# Side-chain replacements in a nanobody against a Tenacibaculum maritimum transposase

The target is a transposase from Tenacibaculum maritimum, possibly a single domain of it: MTAKKYDNDFKVMLVELLKSGIKAKSLSEEYGVNDGVIRRWKREYEAKSGDFSKKRELSVEAQE

The starting design is a nanobody of 123 residues: EVQLVESGGGVVQPGGSLRLSCAASGFISSIIGVYWYRQAAGIERELIASILKKGSTHYVDSVKGRFTISRDNSENTMYLQMNSLRAEDTGLYYCASNVRYIDSHVLINSLYWGQGTLVTVSS

Co-folded model of the target and the binder:
């Protein structure tokens, strides 16, 4: 069982890398974040919802 | 903890070049990737270049072909070579790195920032 915490700067950075053309699986392997979670963050970022609609804060993500 | 220190900023004419440096110290073995951001007055920082742990490089369209990110692993220093500079490149340039570590059975991913180095492109 592994709990994981990510700050919003880190999440935004991963979304920016994904948008630049790096594949979600490659980012998942490089950074240790489930590729489904990275894709969810991108959708939320583009919709300006969830952790990305407010100022920076830490969040906990369950392992998926 | 990782510390990042930028240097190499200054005043340069349009069309000119600058080379920025980012020196890393502290728990550098935890560093995964290294990134350059820039911030113009009145807007948020933007990611402009990245170099991943495996060495692949990535750039936003506005700097492709003009800027080159590189890394000297023997000196724990990252560089941003900026060529063909334009007035719109003026701003504070930050290097950043992400680290991964475990604290009380929690895996933490955090982004660390330098203090910034000012680049001014003007005649």
């Amino acid at each position: 069982m592994t709990a994981k915490k990510y700050d919003n700067d880190f999440k935004v950075m991963l979304v920016e890398l994904l948008k630049s053309g790096i594949k979600a699986k490659s980012l998942s392997e490089e950074y240790g974040v489930n590729d489904g979670v990275i894709r969810r963050w991108k959708r939320e970022y583009e919709a300006k919802s969830g952790d990305f609609s407010k100022k920076r804060e830490l969040s906990v993500e369950a392992q998926e | 903890e990782v510390q990042l220190v930028e240097s190499g900023g200054g005043v340069v004419q349009p069309g000119g070049s600058l080379r920025l440096s980012c020196a890393a110290s502290g728990f550098i073995s935890s560093i995964i990737g290294v990134y350059w951001y820039r911030q113009a007055a009145g807007i948020e920082r933007e990611l402009i270049a990245s170099i991943l742990k495996k060495g692949s490089t990535h750039y936003v369209d506005s700097v492709k072909g003009r800027f080159t990110i590189s890394r000297d692993n023997s000196e724990n220093t990252m560089y941003l070579q900026m060529n063909s500079l334009r007035a719109e490149d003026t701003g504070l340039y930050y290097c950043a790195s992400n680290v991964r570590y475990i604290d009380s059975h929690v895996l933490i991913n955090s982004l660390y920032w330098g203090q910034g180095t000012l680049v001014t492109v003007s005649s």

At the outset, the nanobody has no well-defined position on the target. All structures and binding outcomes here are computed predictions, not measurements. Each round makes a replacement in the baseline, meaning the best design so far. Residues are numbered sequentially along each chain, not by an antibody scheme, and CDR1 to CDR3 are the binder's variable loops.

Round 1. L107E puts an acidic side chain into CDR3, in place of a leucine whose contacts cannot be assigned. With L107E, the predicted association of the binder with the target seems to improve, and the variant becomes the baseline. E107 forms backbone-to-backbone hydrogen bonds with target A3 and K5 and lies against target K4. Its negative charge probably suits that lysine, helping the two backbones line up.

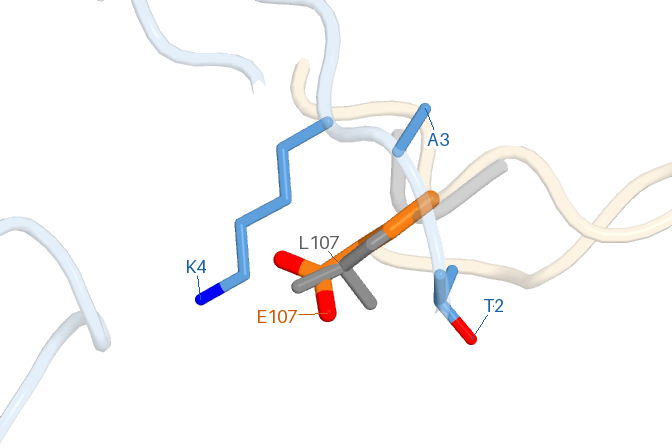
L107E beside target T2, A3 and K4, with the old side chain gray, the new one orange and target residues blue. These views use one predicted model apiece and draw its polar contacts as dashes; only those that persist from model to model count as bonds in the text.

Round 2. N109L replaces a CDR3 asparagine that pairs its backbone with target K5 and D7, rests against target Y6 and F10, and hydrogen-bonds through its side chain to the K5 backbone. In this model, N109L appears to leave the binder worse at binding the target, so it is dropped. The binder no longer docks in a reliable position. Leucine cannot supply the side-chain hydrogen bond, which this baseline may depend on.

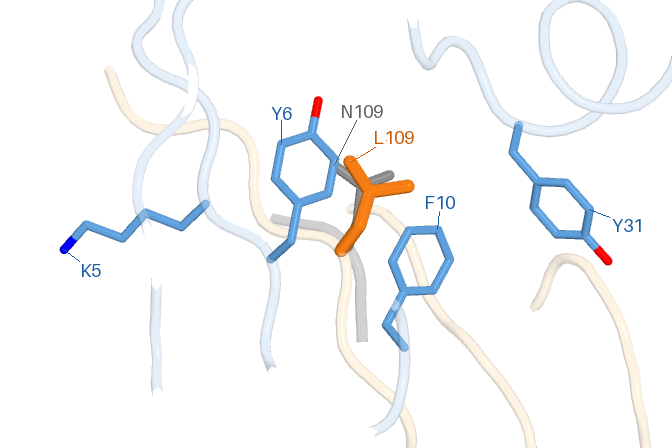
N109L with target K5, Y6, F10 and Y31.

Round 3. Consider H105Y, at a CDR3 histidine that shares a backbone hydrogen bond with target A3. Relative to the baseline, predicted affinity is neither raised nor lowered, and H105 stays. The tyrosine finds no lasting contact with the target, which suggests that the bond to A3 from this position contributes little.

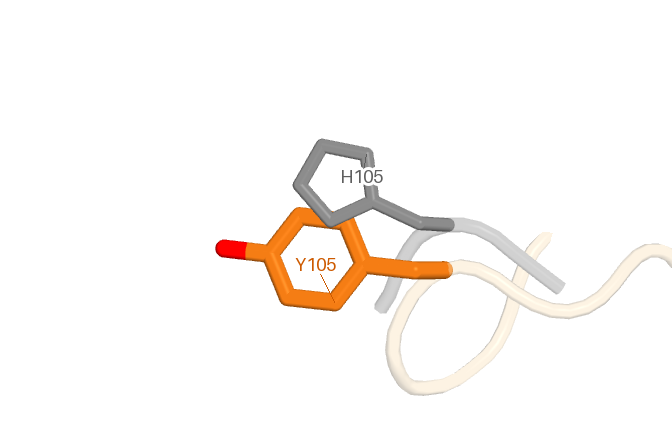
H105Y, with no target residue near enough to be drawn.

Round 4. N109V puts a branched, nonpolar residue in place of the asparagine that bonds to target K5 and D7 and touches Y6 and F10. The prediction for N109V is unfavorable, and the baseline stands. Once more the binder's placement becomes uncertain. Valine and leucine differ in shape but both lack the side-chain amide, so its loss is a plausible common cause.

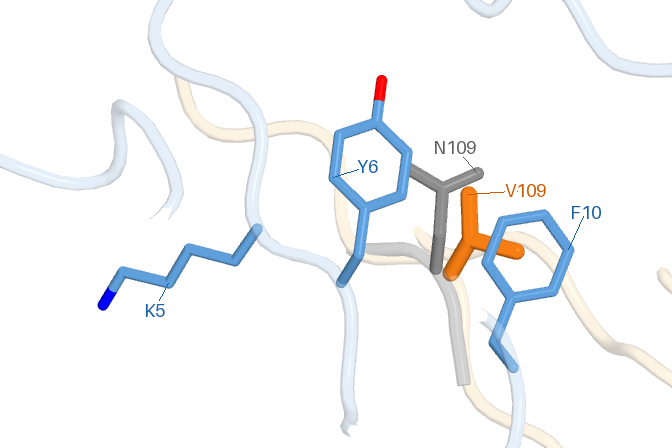
N109V with target K5, Y6 and F10.

Round 5. E107N substitutes a shorter, neutral side chain for the glutamate that pairs with target A3 and K5 and leans on K4. Predicted affinity is diminished versus the baseline, so E107 remains. N107 holds no consistent contact, and binder N98, H105 and V106 lose their contacts with target M13, A3 and K5, respectively. Polarity alone is apparently not enough to hold this part of CDR3 in place.

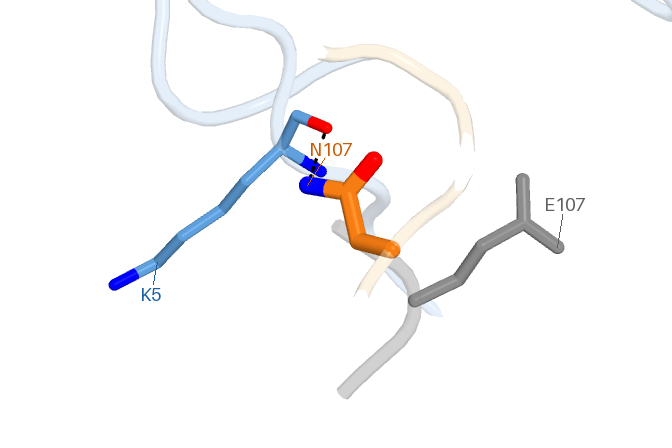
E107N near target K5, with the old binder laid onto the new pose.

Round 6. E107V changes the same glutamate, which lies along target A3, K4 and K5, to a small hydrophobic residue. Per the model, E107V probably impairs recognition of the target and is not kept. Valine preserves the backbone pairing and still touches K4, but the bond from binder H105 to target A3 disappears, as does the side-chain bond from binder N109 to target K5. Leucine, asparagine and valine all trail glutamate, pointing to a role for its charge.

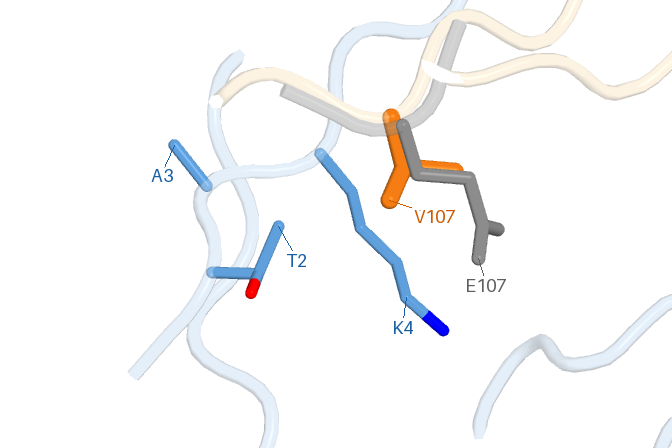
E107V with target T2, A3 and K4.

Round 7. K53P alters a CDR2 lysine that touches target E30 and hydrogen-bonds to it through the backbone. With K53P, the modelled association seems to improve, and proline joins E107 in the baseline. P53 gives up the hydrogen bond but nestles against target E30 and Y31, and binder Y35 also settles against Y31. Binder N98 loses contact with target M13 and Y31, and binder H105 loses its bond to target A3. Proline restricts backbone motion and may hold CDR2 in a shape that outweighs these losses.

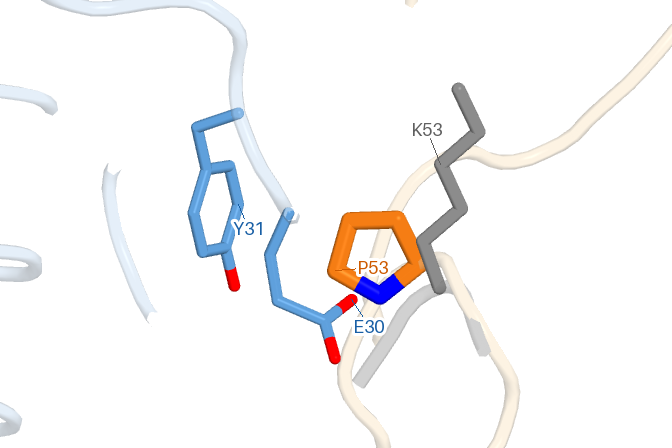
K53P with target E30 and Y31.

Round 8. Y35I replaces a CDR1 tyrosine that contacts target M13 and Y31 and hydrogen-bonds to the latter. In this model, Y35I appears to leave the binder worse at binding, and Y35 is retained. Isoleucine touches target M13 and L17, and binder L52 reaches target I22, but position 35 loses its links to Y31. The added nonpolar contact seemingly cannot make up for tyrosine's reach and hydroxyl group.

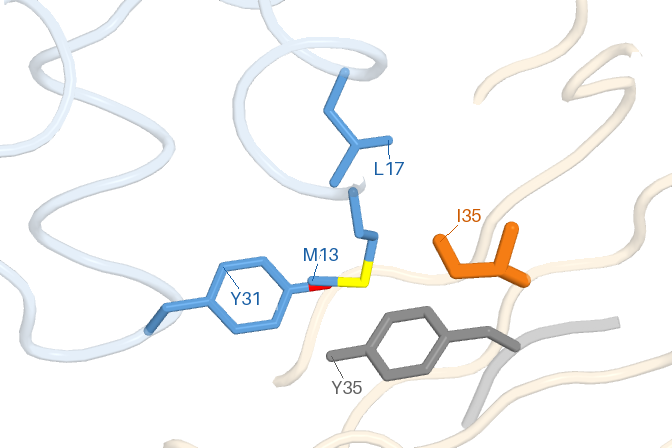
Y35I with target M13, L17 and Y31.

Round 9. Consider L111Y, at a CDR3 leucine that lies against target D9 and M13 and bonds through its backbone to D7. Computed affinity is about level with the baseline, which keeps L111. Tyrosine preserves those contacts and adds target F10, while binder I108 meets target K5. However, binder Y35 no longer rests on target Y31, and binder Y37 loses its hydrogen bond to target E16. The gains and losses may cancel.

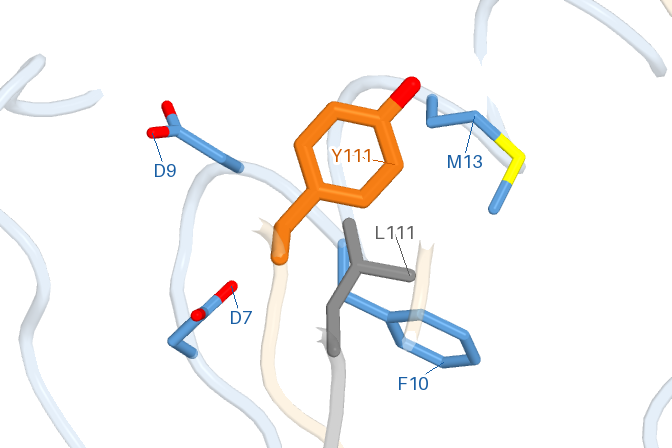
L111Y with target D7, D9, F10 and M13.

Round 10. N109L is now made in the baseline containing P53. Here the asparagine pairs with target K5 and D7 and touches Y6 and F10, but shows no side-chain bond to K5. The prediction is essentially no effect, and N109 stays. Leucine reproduces these contacts, although binder Y35 eases away from target Y31. Unlike in round 2, the binder stays docked, perhaps because P53 steadies it elsewhere. A replacement's effect can depend on the design that receives it.

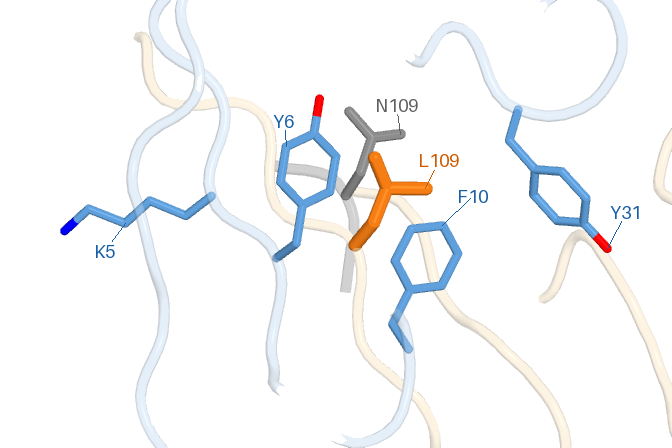
N109L with target K5, Y6, F10 and Y31.

Round 11. S110G removes the side chain of a CDR3 serine that only grazes target D7 and F10. Predicted affinity is retained, and the baseline is unchanged. Glycine is similarly peripheral, while binder I108 gains contact with target K5. The serine hydroxyl seems to be dispensable.

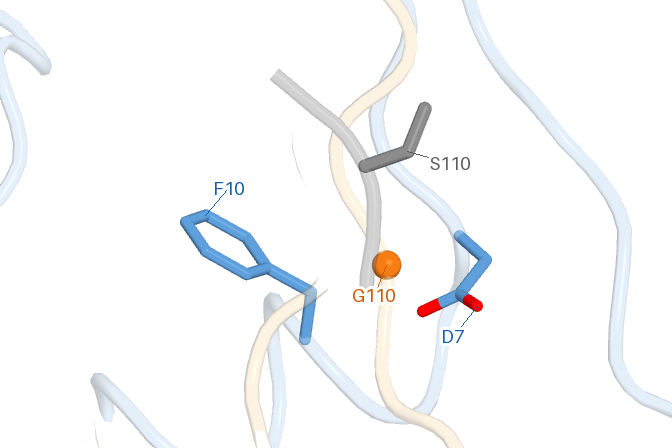
S110G with target D7 and F10.

Round 12. H105G removes a histidine ring from CDR3, at a position that now merely brushes target T2 and A3. Per the model, H105G probably enhances recognition of the target, and it is carried forward. Glycine itself makes little contact, but neighboring V106 settles onto target A3 and K4, and binder R100 hydrogen-bonds to the backbone of target Y31. Binder Y35 loses its close fit against Y31. Glycine may let the loop turn in a way that histidine and tyrosine resist.

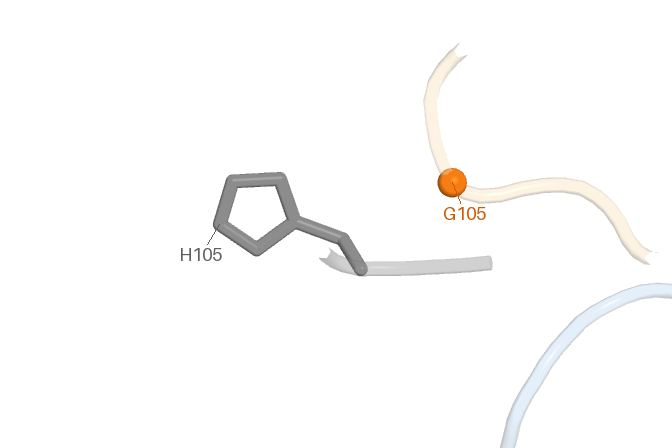
H105G, with no target residue close enough to be shown.

Round 13. P53K restores lysine where the proline sits against target E30 and Y31. With P53K, the predicted association seems to deteriorate sharply, so proline stays. Lysine regains the backbone bond to E30 but loses the snug contact with both residues. Binder V106 leaves target K4, while binder N98 returns to target M13. As in round 7, the ring's shape and stiffness appear to be worth more than the hydrogen bond.

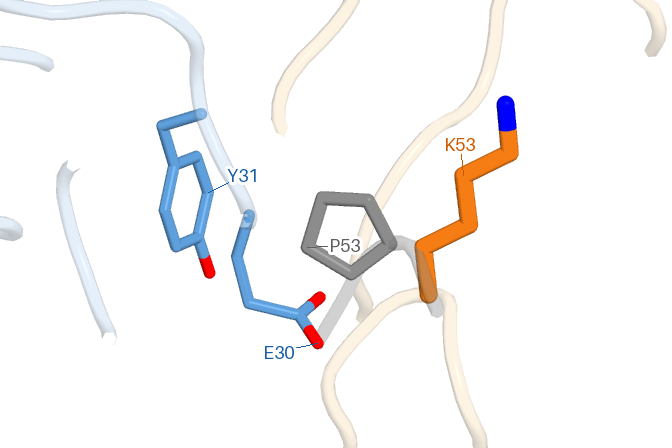
P53K with target E30 and Y31.

Round 14. K54R exchanges one basic residue for another in CDR2, where the lysine touches target E30 and bonds to it through the backbone. In this model, K54R appears to leave the binder no better or worse at binding, and it is not adopted. Arginine keeps those contacts and adds salt bridges to target E29 and E30, while binder V106 loses target K4. Charge pairs must compete with water, which may limit their benefit here.

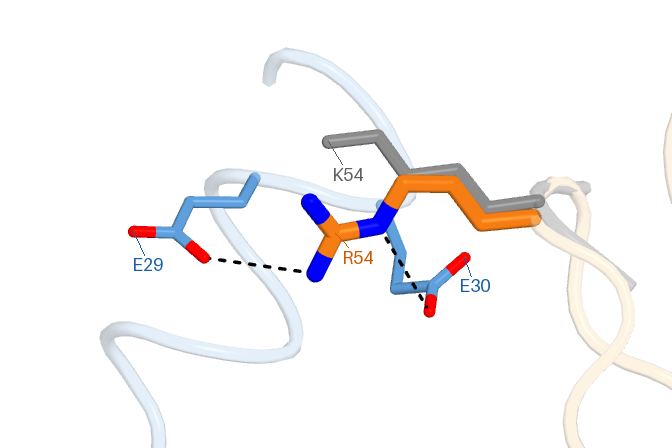
K54R with target E29 and E30.

Round 15. Consider S110R, at the serine that skims target D7, F10 and L58. Relative to the baseline, expected affinity is neither raised nor lowered, so serine remains. Arginine lies against D7 without forming a salt bridge. The position probably has room for a long side chain but offers it little to grip.

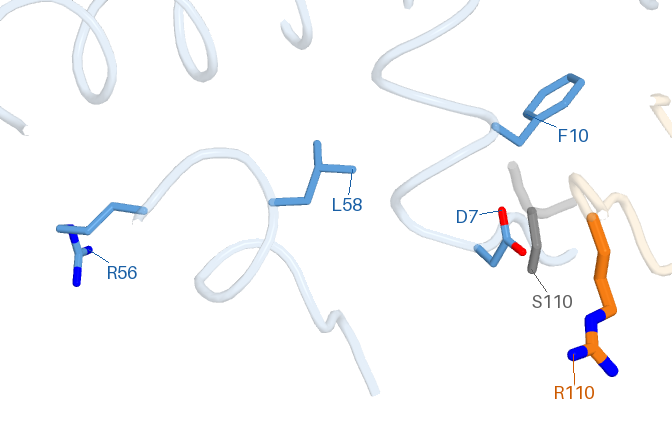
S110R with target D7, F10, R56 and L58.

Round 16. Y112R replaces a CDR3 tyrosine that has only glancing contact with target R56. The computed effect on binding is negligible, and the baseline stands. Arginine finds no stable partner, although binder S110 and L111 gain contact with target D7 and F10, respectively. Position 112 probably lies outside the working interface.

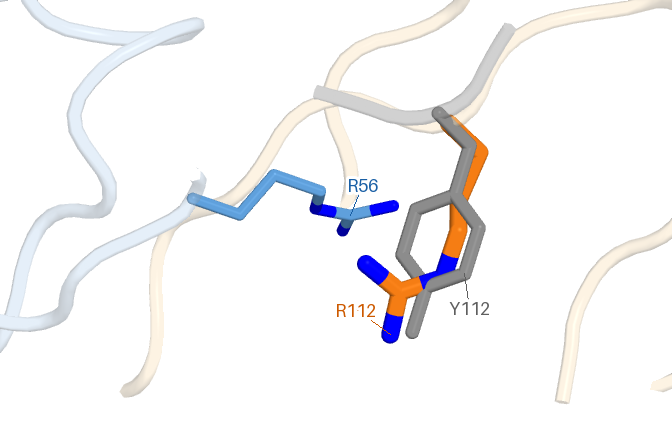
Y112R with target R56.

Round 17. P53I puts isoleucine in place of the proline that contacts target E30 and Y31. Modelled affinity is diminished versus the baseline, and P53 is kept. Isoleucine touches Y31 and bonds to E30 through its backbone, while binder N98 and L111 gain target M13 and F10, respectively. However, binder R100 loses its bond to Y31, and binder V106 leaves target A3. Since both lysine and isoleucine fall short, proline's backbone constraint is a likelier explanation than hydrophobicity alone.

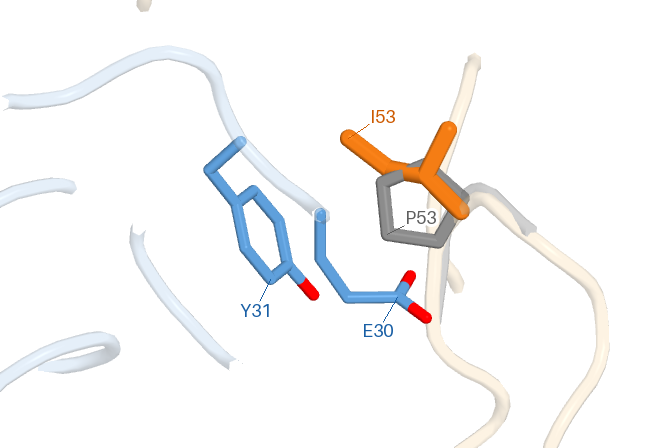
P53I with target E30 and Y31.

Round 18. S110Y places an aromatic ring at the serine on the fringe of target D7, F10 and L58. Per the model, S110Y probably leaves recognition intact, and the baseline does not change. Tyrosine rests against D7 and L58, and binder L111 gains target F10, but binder N109 loses its side-chain bond to target K5. With glycine, arginine and tyrosine all tolerated, size seems to matter little at 110.

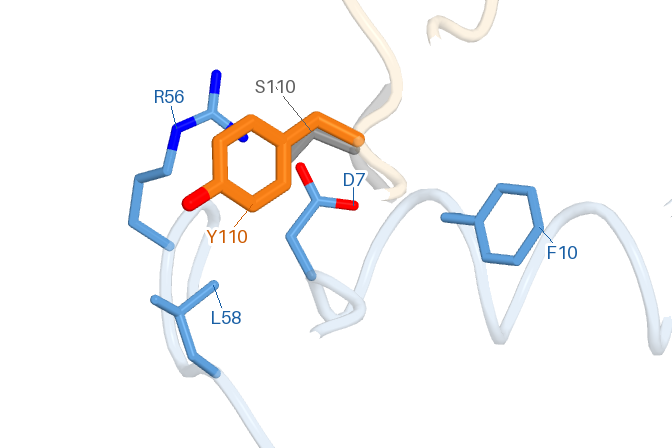
S110Y with target D7, F10, R56 and L58.

Round 19. S56N lengthens a CDR2 serine that scarcely reaches target E30. With S56N, the predicted association seems to hold, and serine is kept. Asparagine forms a hydrogen bond to E30, which may do no more than replace bonds that both groups would otherwise make with water.

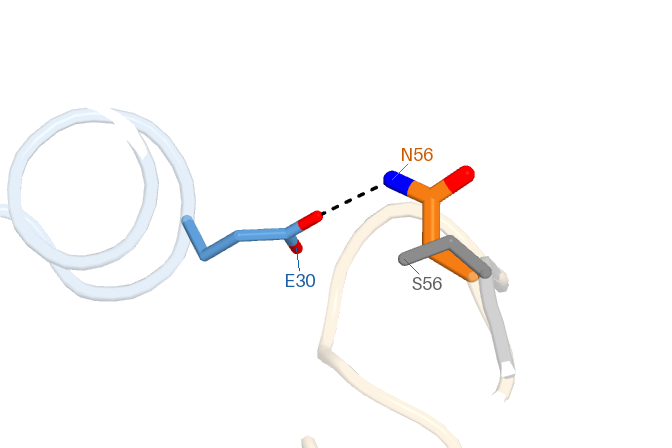
S56N with target E30.

The best design overall carries L107E+K53P+H105G and is predicted to bind far better than the start, with moderate confidence in its interface. Its sequence is: EVQLVESGGGVVQPGGSLRLSCAASGFISSIIGVYWYRQAAGIERELIASILPKGSTHYVDSVKGRFTISRDNSENTMYLQMNSLRAEDTGLYYCASNVRYIDSGVEINSLYWGQGTLVTVSS

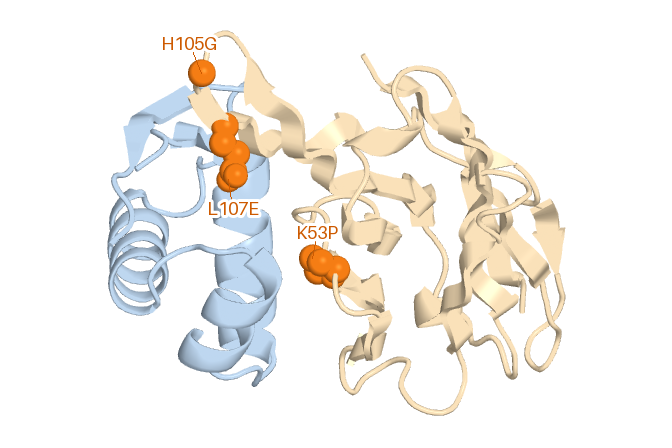
The whole final complex, with the target pale blue, the binder pale orange and the side chains that differ from the start as orange spheres.

The predictions favor a binder whose CDR3 runs alongside target residues A3 to D7. Binder E107 and N109 supply the backbone pairing, supported by nonpolar V106, I108 and L111. Glutamate is preferred at 107, where it forms a salt bridge with target K4 in the final model. Asparagine is the safer choice at 109, since leucine is tolerated in only one of the two backgrounds tried. Glycine at 105 seems to help its neighbors fit.

Against the target's helices, the predictions favor proline at binder position 53, beside target E30 and Y31, and tyrosine at binder position 35, touching target M13 and hydrogen-bonding to Y31. Binder L47 and L52 cover target L17, while framework residues Y37 and W113 of the binder hydrogen-bond to target E16 and D9, respectively.

The changes to avoid, by these predictions, are neutral residues at 107, lysine or isoleucine at 53, isoleucine at 35, and nonpolar residues at 109 when P53 is absent. Extra contacts at binder positions 54, 56, 110 and 111 bring no clear predicted gain. Above all, this target appears to want loops shaped to fit it, a paired backbone and an acidic side chain beside its K4.